Researcher: This site on the type III effector HopPmaJ, from Pseudomonadota, mixes nonpolar leucine, proline and isoleucine with charged and amide side chains. How can a nanobody cover the former while satisfying the latter?

Target: MQRQIKTGKVSAKMTLEQFLKQLASAPNSIEFKQVIELIEQHYEYTPSSFRNGPEVYNEAGTNEGSCKIFAFAQHEGLSQNDTLACFGAFYREEVLEQPDANNHGNIRAFIQYGWNGIKFDRAALIKK

Starting nanobody: EVQLVESGGGLVQAGGSLRLSCVASGIDFDDYSGAWYRQPPGNERDWVATIVGSYTHYADSVKGRFTVSRDNAKNTLYLQMNSLEPEDTATYYCWDLNNKIWGQGTLVTVSS

Modeller: All structures and outcomes here are computed, not measured. Numbering is sequential along each chain, without an antibody scheme. Initially, the nanobody's CDR2 loop lies against target Leu96, while CDR3 and framework residues surround target Pro99 and Asp100. Each variant alters the binder and is compared with the baseline, the best design so far. Only improvements carry forward.

Researcher: What happens with Ser54Ile and Tyr55Phe?

Modeller: Ser54 grazes target Asn81. Tyr55 hydrogen-bonds to target Asn28 and also rests against Tyr91 and Leu96. The pair is predicted to weaken binding greatly, leaving no reliable pose. Either the missing hydroxyls or the bulkier isoleucine could be responsible.

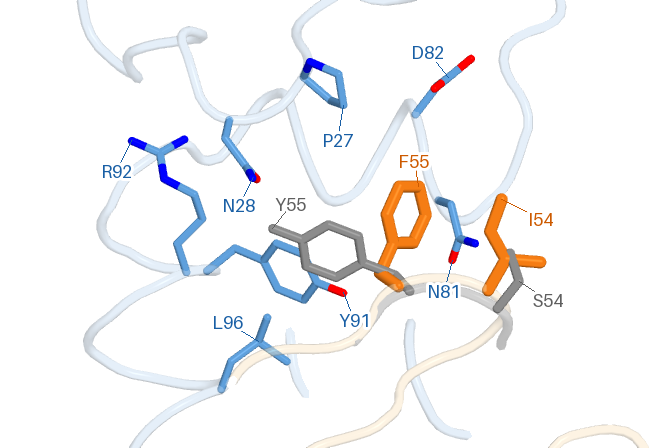
Ser54Ile and Tyr55Phe overlaid on the baseline pose near target Asn28 and Asn81, with old side chains gray, new ones orange and target residues blue. Only one of the repeated predictions is pictured each time, with dashes for its possible hydrogen bonds; some don't hold up in repeat predictions, and the text doesn't count them.

Researcher: And Phe29Leu with Trp95Pro?

Modeller: Phe29 brushes target Gln112, while Trp95 covers target Pro99 and Asp100, hydrogen-bonding to the Pro99 backbone. The predicted effect is strongly negative, with no convincing complex. Proline lacks the indole's surface and donor, though Phe29Leu may contribute too.

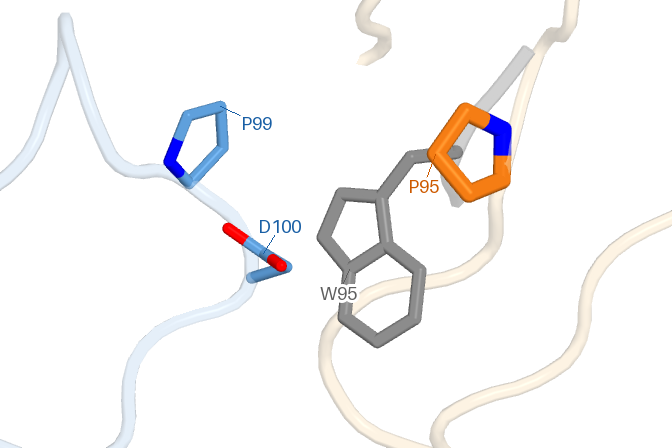
Trp95Pro overlaid on the baseline pose beside target Pro99 and Asp100.

Researcher: What about Val52Ile?

Modeller: Val52 touches target Ile111. This substitution is predicted to weaken binding. Isoleucine additionally reaches target Tyr91 and Leu96, but binder Tyr55 loses its packing against target Asn28, suggesting that the extra bulk disturbs a neighbour.

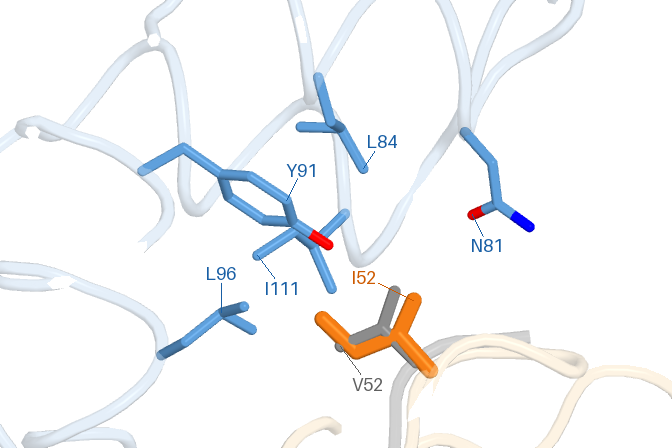
Val52Ile among target Tyr91, Leu96 and Ile111.

Researcher: How does Tyr55Ile fare?

Modeller: It removes the ring spanning target Asn28, Tyr91 and Leu96, and is predicted to weaken binding sharply. No dependable pose emerges, so this baseline may rely on the tyrosine's reach or hydrogen bond.

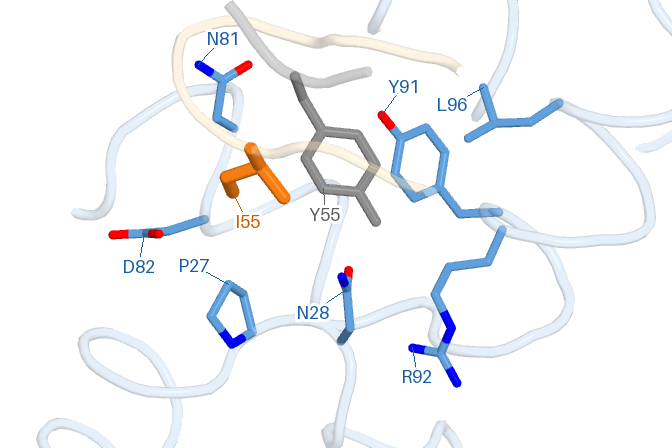
Tyr55Ile near target Asn28, Tyr91 and Leu96.

Researcher: Thr50Val together with Asn98Phe?

Modeller: Thr50 touches target Leu96 and hydrogen-bonds to its backbone, while Asn98's backbone bonds to target Gln112. The predicted effect is very negative, and the binder's placement is uncertain. Valine's lack of a hydroxyl may matter, but the substitutions cannot be separated.

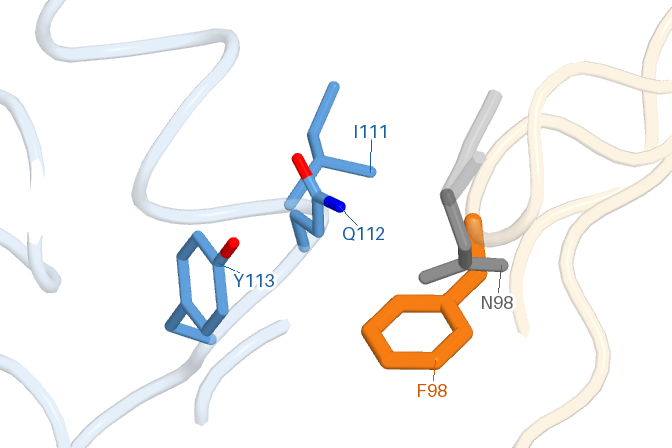
Asn98Phe beside target Ile111, Gln112 and Tyr113.

Researcher: What of Ser33Asn with Tyr55Lys?

Modeller: Ser33 just reaches target Ile111, and Tyr55 lies across target Asn28, Tyr91 and Leu96. Binding is predicted to weaken severely, without a settled pose. A charge may be unwelcome against that partly nonpolar patch, although Asn33 could also interfere.

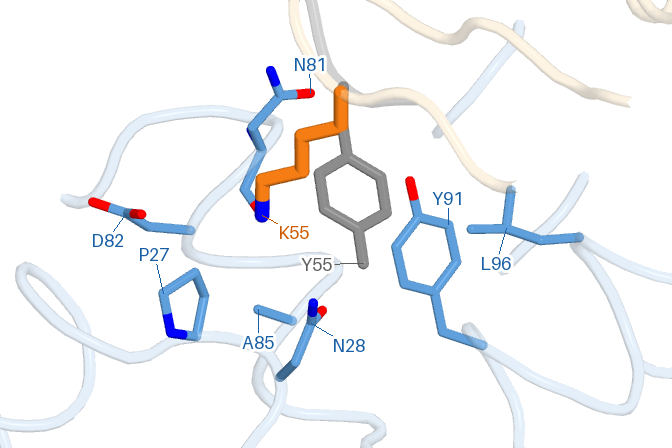
Tyr55Lys overlaid on the baseline pose near target Asn28, Tyr91 and Leu96.

Researcher: And Tyr55Met plus His57Tyr?

Modeller: Besides that same tyrosine, this replaces His57, which touches target Leu96 and hydrogen-bonds to target Glu97 and the Arg92 backbone. A large negative effect is predicted. With no trustworthy pose, contacts cannot show why.

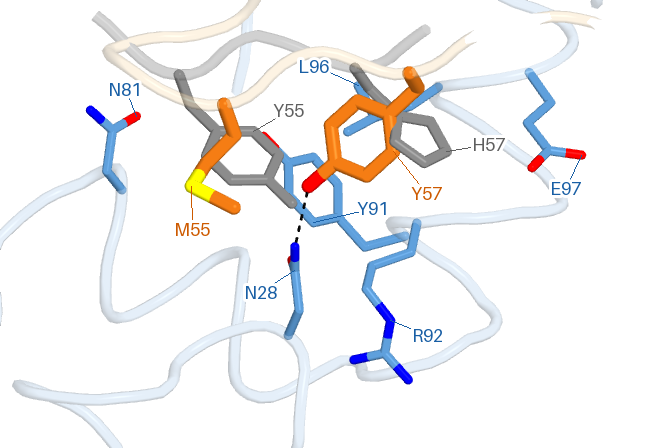
Tyr55Met and His57Tyr near target Asn28, Arg92, Leu96 and Glu97.

Researcher: What does Val52Ala do?

Modeller: Shortening the side chain that meets target Ile111 is predicted to weaken binding greatly. Alanine only skims target Asn81 and Tyr91, and binder Trp47, Tyr55 and Trp95 lose hydrogen bonds. Valine may help seat this version of the interface.

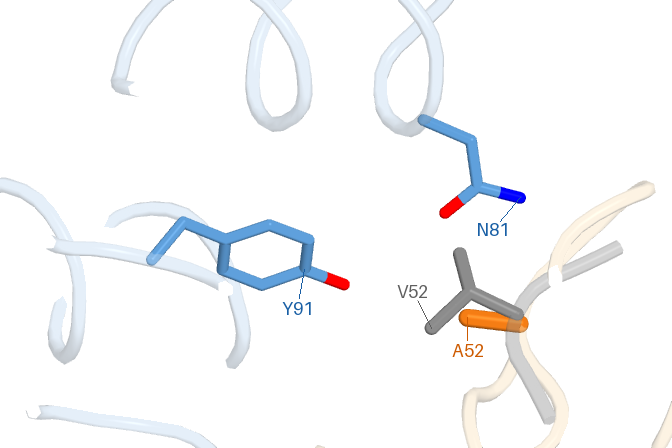
Val52Ala near target Asn81 and Tyr91, with the old binder overlaid on the new pose.

Researcher: How about Ser33Val?

Modeller: Ser33 makes only glancing contact with target Ile111. The predicted effect is strongly negative. Valine settles against Ile111, apparently displacing binder Val52, while binder Tyr55 loses packing against target Asn28 and Tyr91.

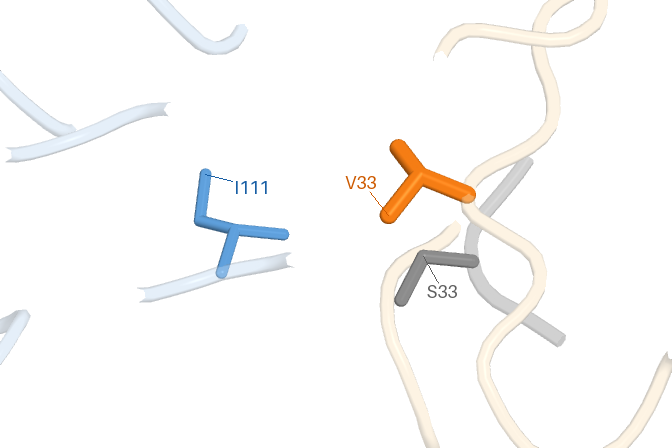
Ser33Val beside target Ile111.

Researcher: Gly53Pro with His57Val?

Modeller: Gly53 grazes target Asn81, and His57 bonds to target Arg92 and Glu97 beside Leu96. The pair is predicted to strengthen binding and becomes the baseline. Pro53 rests against Asn81, and Val57 keeps the Leu96 contact without histidine's hydrogen bonds. Binder Val52 switches from target Ile111 to Leu96, and binder Asn98 bonds to the Ile111 backbone. Binder Tyr55 trades its bond to target Asn28 and contact with Tyr91 for packing against Arg92. A stiffer, reseated loop could explain the gain, though neither substitution is isolated.

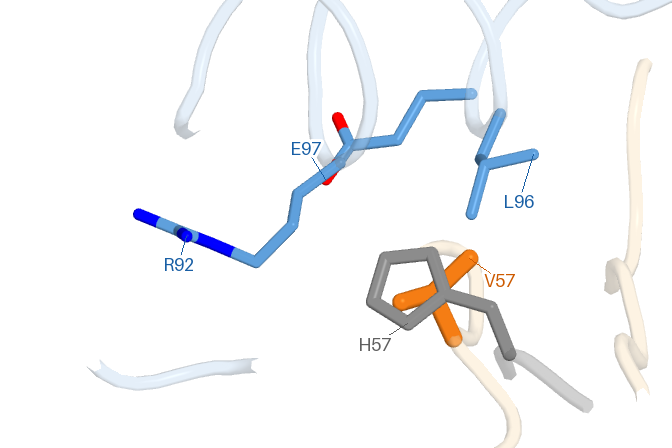
His57Val beside target Arg92, Leu96 and Glu97.

Researcher: What about Asp30Glu with Tyr55Ile?

Modeller: Asp30 has no persistent target contact, while Tyr55 now touches target Asn28, Arg92 and Leu96. Predicted binding is essentially unchanged, so the baseline stays. Glu30 finds no steady partner, and Ile55 retains only Asn28. The remodelled loop seems less dependent on tyrosine, unless Glu30 compensates indirectly.

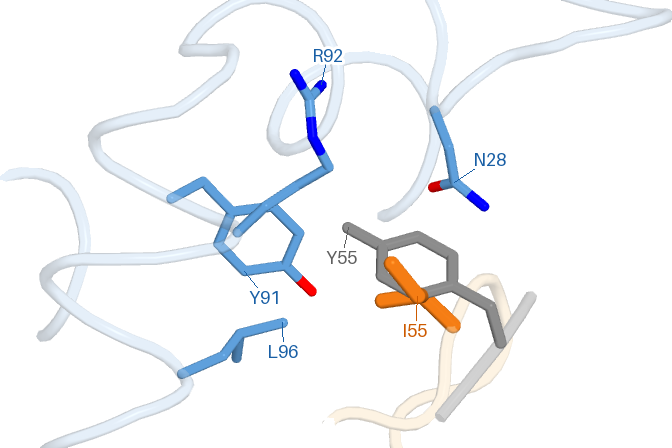
Tyr55Ile near target Asn28, Arg92 and Leu96.

Researcher: And Val52Ala on this baseline?

Modeller: Val52 now lies against target Leu96. The predicted effect is positive, and alanine carries forward. It keeps that contact, while binder Asp31, Tyr55 and Val57 gain packing against target Gln80, Tyr91 and Glu97, respectively. With Pro53 and Val57 present, less bulk may let the loop settle closer, reversing the earlier result.

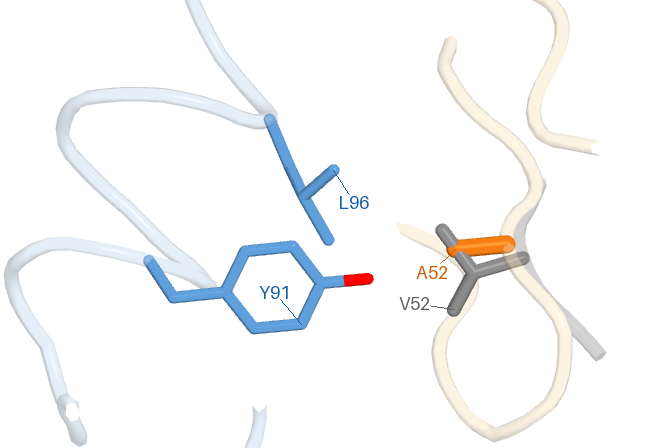
Val52Ala beside target Tyr91 and Leu96.

Researcher: What follows from Pro53Leu?

Modeller: Pro53 sits against target Asn81. Its replacement is predicted to weaken binding substantially. Leucine still touches Asn81, but the pose shifts, suggesting that proline's backbone constraint matters more than the contact itself.

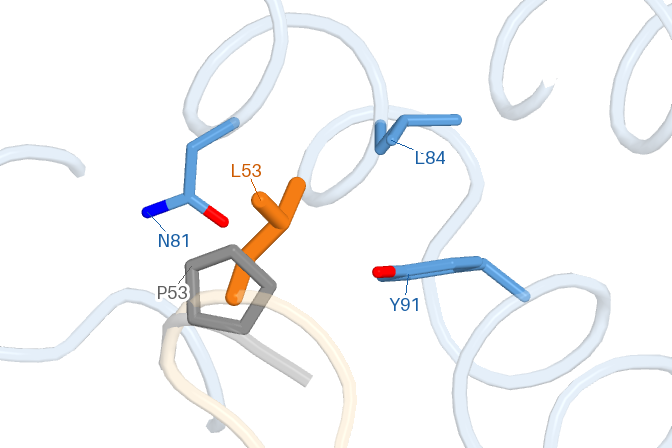
Pro53Leu near target Asn81, Leu84 and Tyr91.

Researcher: And Ala52Gly?

Modeller: Ala52 touches target Leu96. The predicted effect is heavily negative, with no reliable pose. Deleting the methyl probably removes packing and loosens the loop.

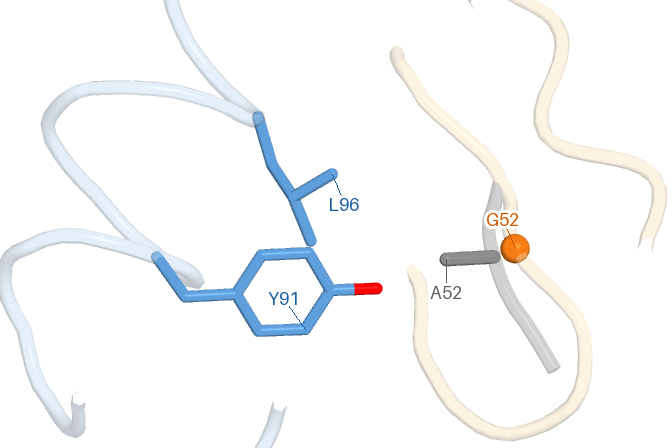
Ala52Gly overlaid on the baseline pose beside target Tyr91 and Leu96.

Researcher: Thr50Ile with Tyr55Met?

Modeller: Thr50 bonds to the target's Leu96 backbone and touches its Pro99. Tyr55 now bonds to the target's Pro27 backbone and contacts its Asn28, Ala85, Tyr91, Arg92 and Leu96. This variant is predicted to weaken binding greatly, leaving the complex unresolved. Neither new side chain can supply those hydroxyl bonds, a plausible cause.

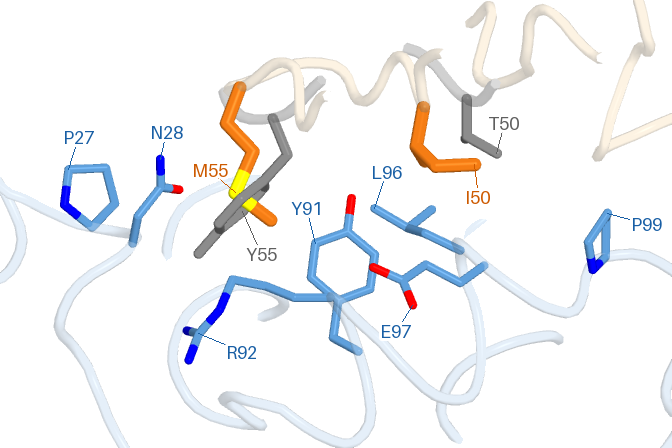
Thr50Ile and Tyr55Met near target Pro27, Tyr91, Leu96 and Pro99.

Researcher: How do Asn98Arg and Lys100Arg fare?

Modeller: Binder Asn98 and Lys100 both hydrogen-bond to target Gln112, and Asn98 also bonds to the target's Ile111 backbone. The substitutions are predicted to strengthen binding, and both join the baseline. Both arginines lie against Gln112, with Arg98 keeping the bond from its backbone. Arg100 bonds to target Asn102 and the backbones of target Asp100 and Ala101. Its multiple donors may outweigh repulsion from nearby target Arg108, though Arg98 could share the credit. Elsewhere, binder Asp31 moves from target Gln80 to bond with Asn81, and binder Ser54 leaves Asn81 for target Pro27.

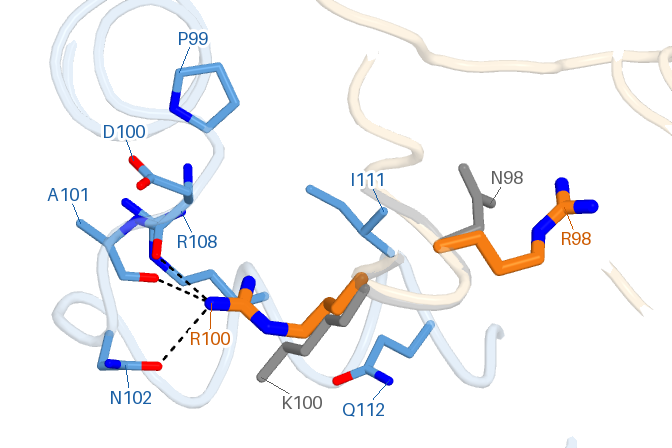
Asn98Arg and Lys100Arg among target Asp100, Ala101, Asn102, Arg108 and Gln112.

Researcher: What does Ala52Gly do with those arginines present?

Modeller: Ala52 still meets target Leu96, and binding is again predicted to weaken sharply. No credible pose results, so the arginines apparently cannot make up for the missing methyl.

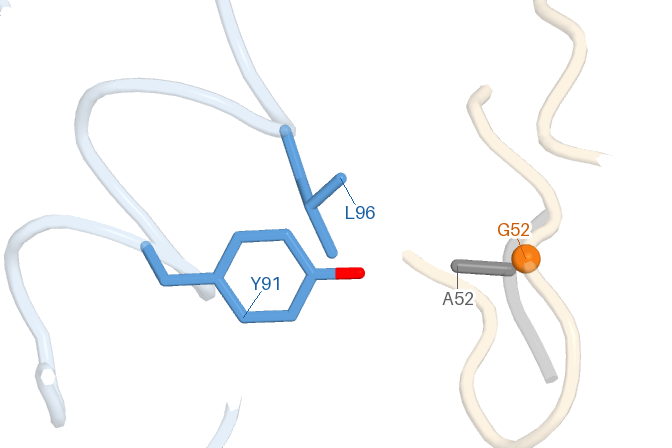
Ala52Gly superimposed on the baseline pose near target Tyr91 and Leu96.

Researcher: And Ser54Asp with Leu97Ile?

Modeller: Ser54 touches target Pro27, while binder Leu97 bridges target Pro99 and Ile111. The predicted effect is strongly negative. The binder adopts a different pose, with Ile97 against target Glu76 and Asp54 lacking a steady partner. Either the added charge or the altered branching might disfavor the original fit.

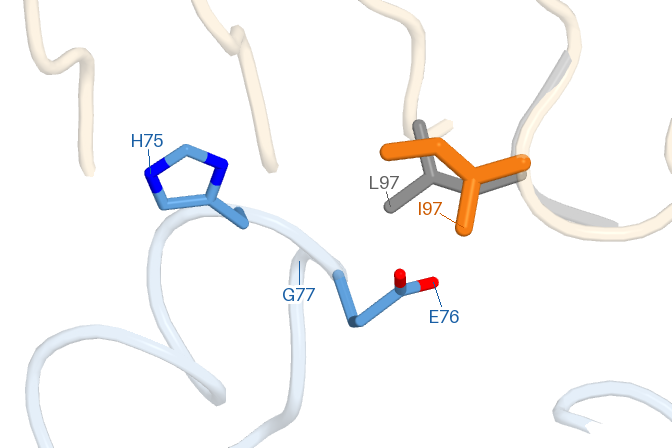
Leu97Ile near target His75, Glu76 and Gly77, with the old binder overlaid on the new pose.

Researcher: Which design is best overall?

Modeller: The one carrying Val52Ala, Gly53Pro, His57Val, Asn98Arg and Lys100Arg. Its predicted binding is far better than the starting design's, with a confidently modelled interface.

Final nanobody: EVQLVESGGGLVQAGGSLRLSCVASGIDFDDYSGAWYRQPPGNERDWVATIAPSYTVYADSVKGRFTVSRDNAKNTLYLQMNSLEPEDTATYYCWDLRNRIWGQGTLVTVSS

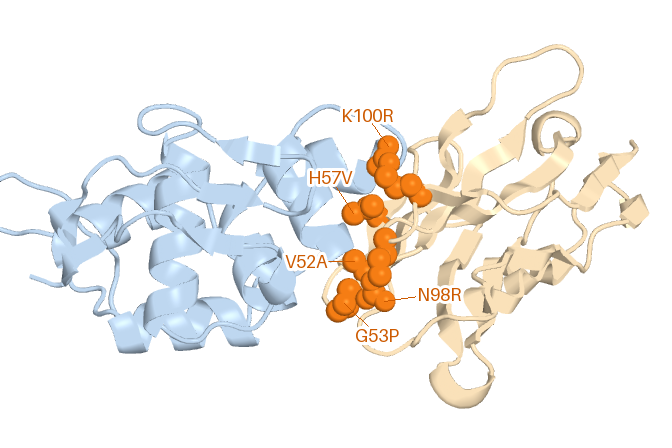
The final complex, with the target pale blue, the binder pale orange and side chains differing from the start as orange spheres.

Researcher: What does this target want from a binder?

Modeller: The predictions favor aromatic and nonpolar cover around target Pro99 and Asp100, supplied by binder Ala35, Tyr37, Trp47, Trp95, Leu97 and Trp102. Around target Leu96, they favor a hydroxyl at binder position 50 and compact side chains at 52 and 57, supported by proline at 53. Alanine at 52 helps only once Pro53 and Val57 are in place. Binder Tyr55 offers broad packing and a hydrogen bond, though its importance appears to depend on context. Near target Asn102 and Gln112, the predictions favor long hydrogen-bond donors, the paired arginines at binder 98 and 100.

They disfavor glycine at binder 52, leucine at 53 and, in the starting design, isoleucine at 52 or valine at 33. Replacing binder Thr50, Trp95 or Leu97 also looks risky, although that evidence comes only from paired substitutions.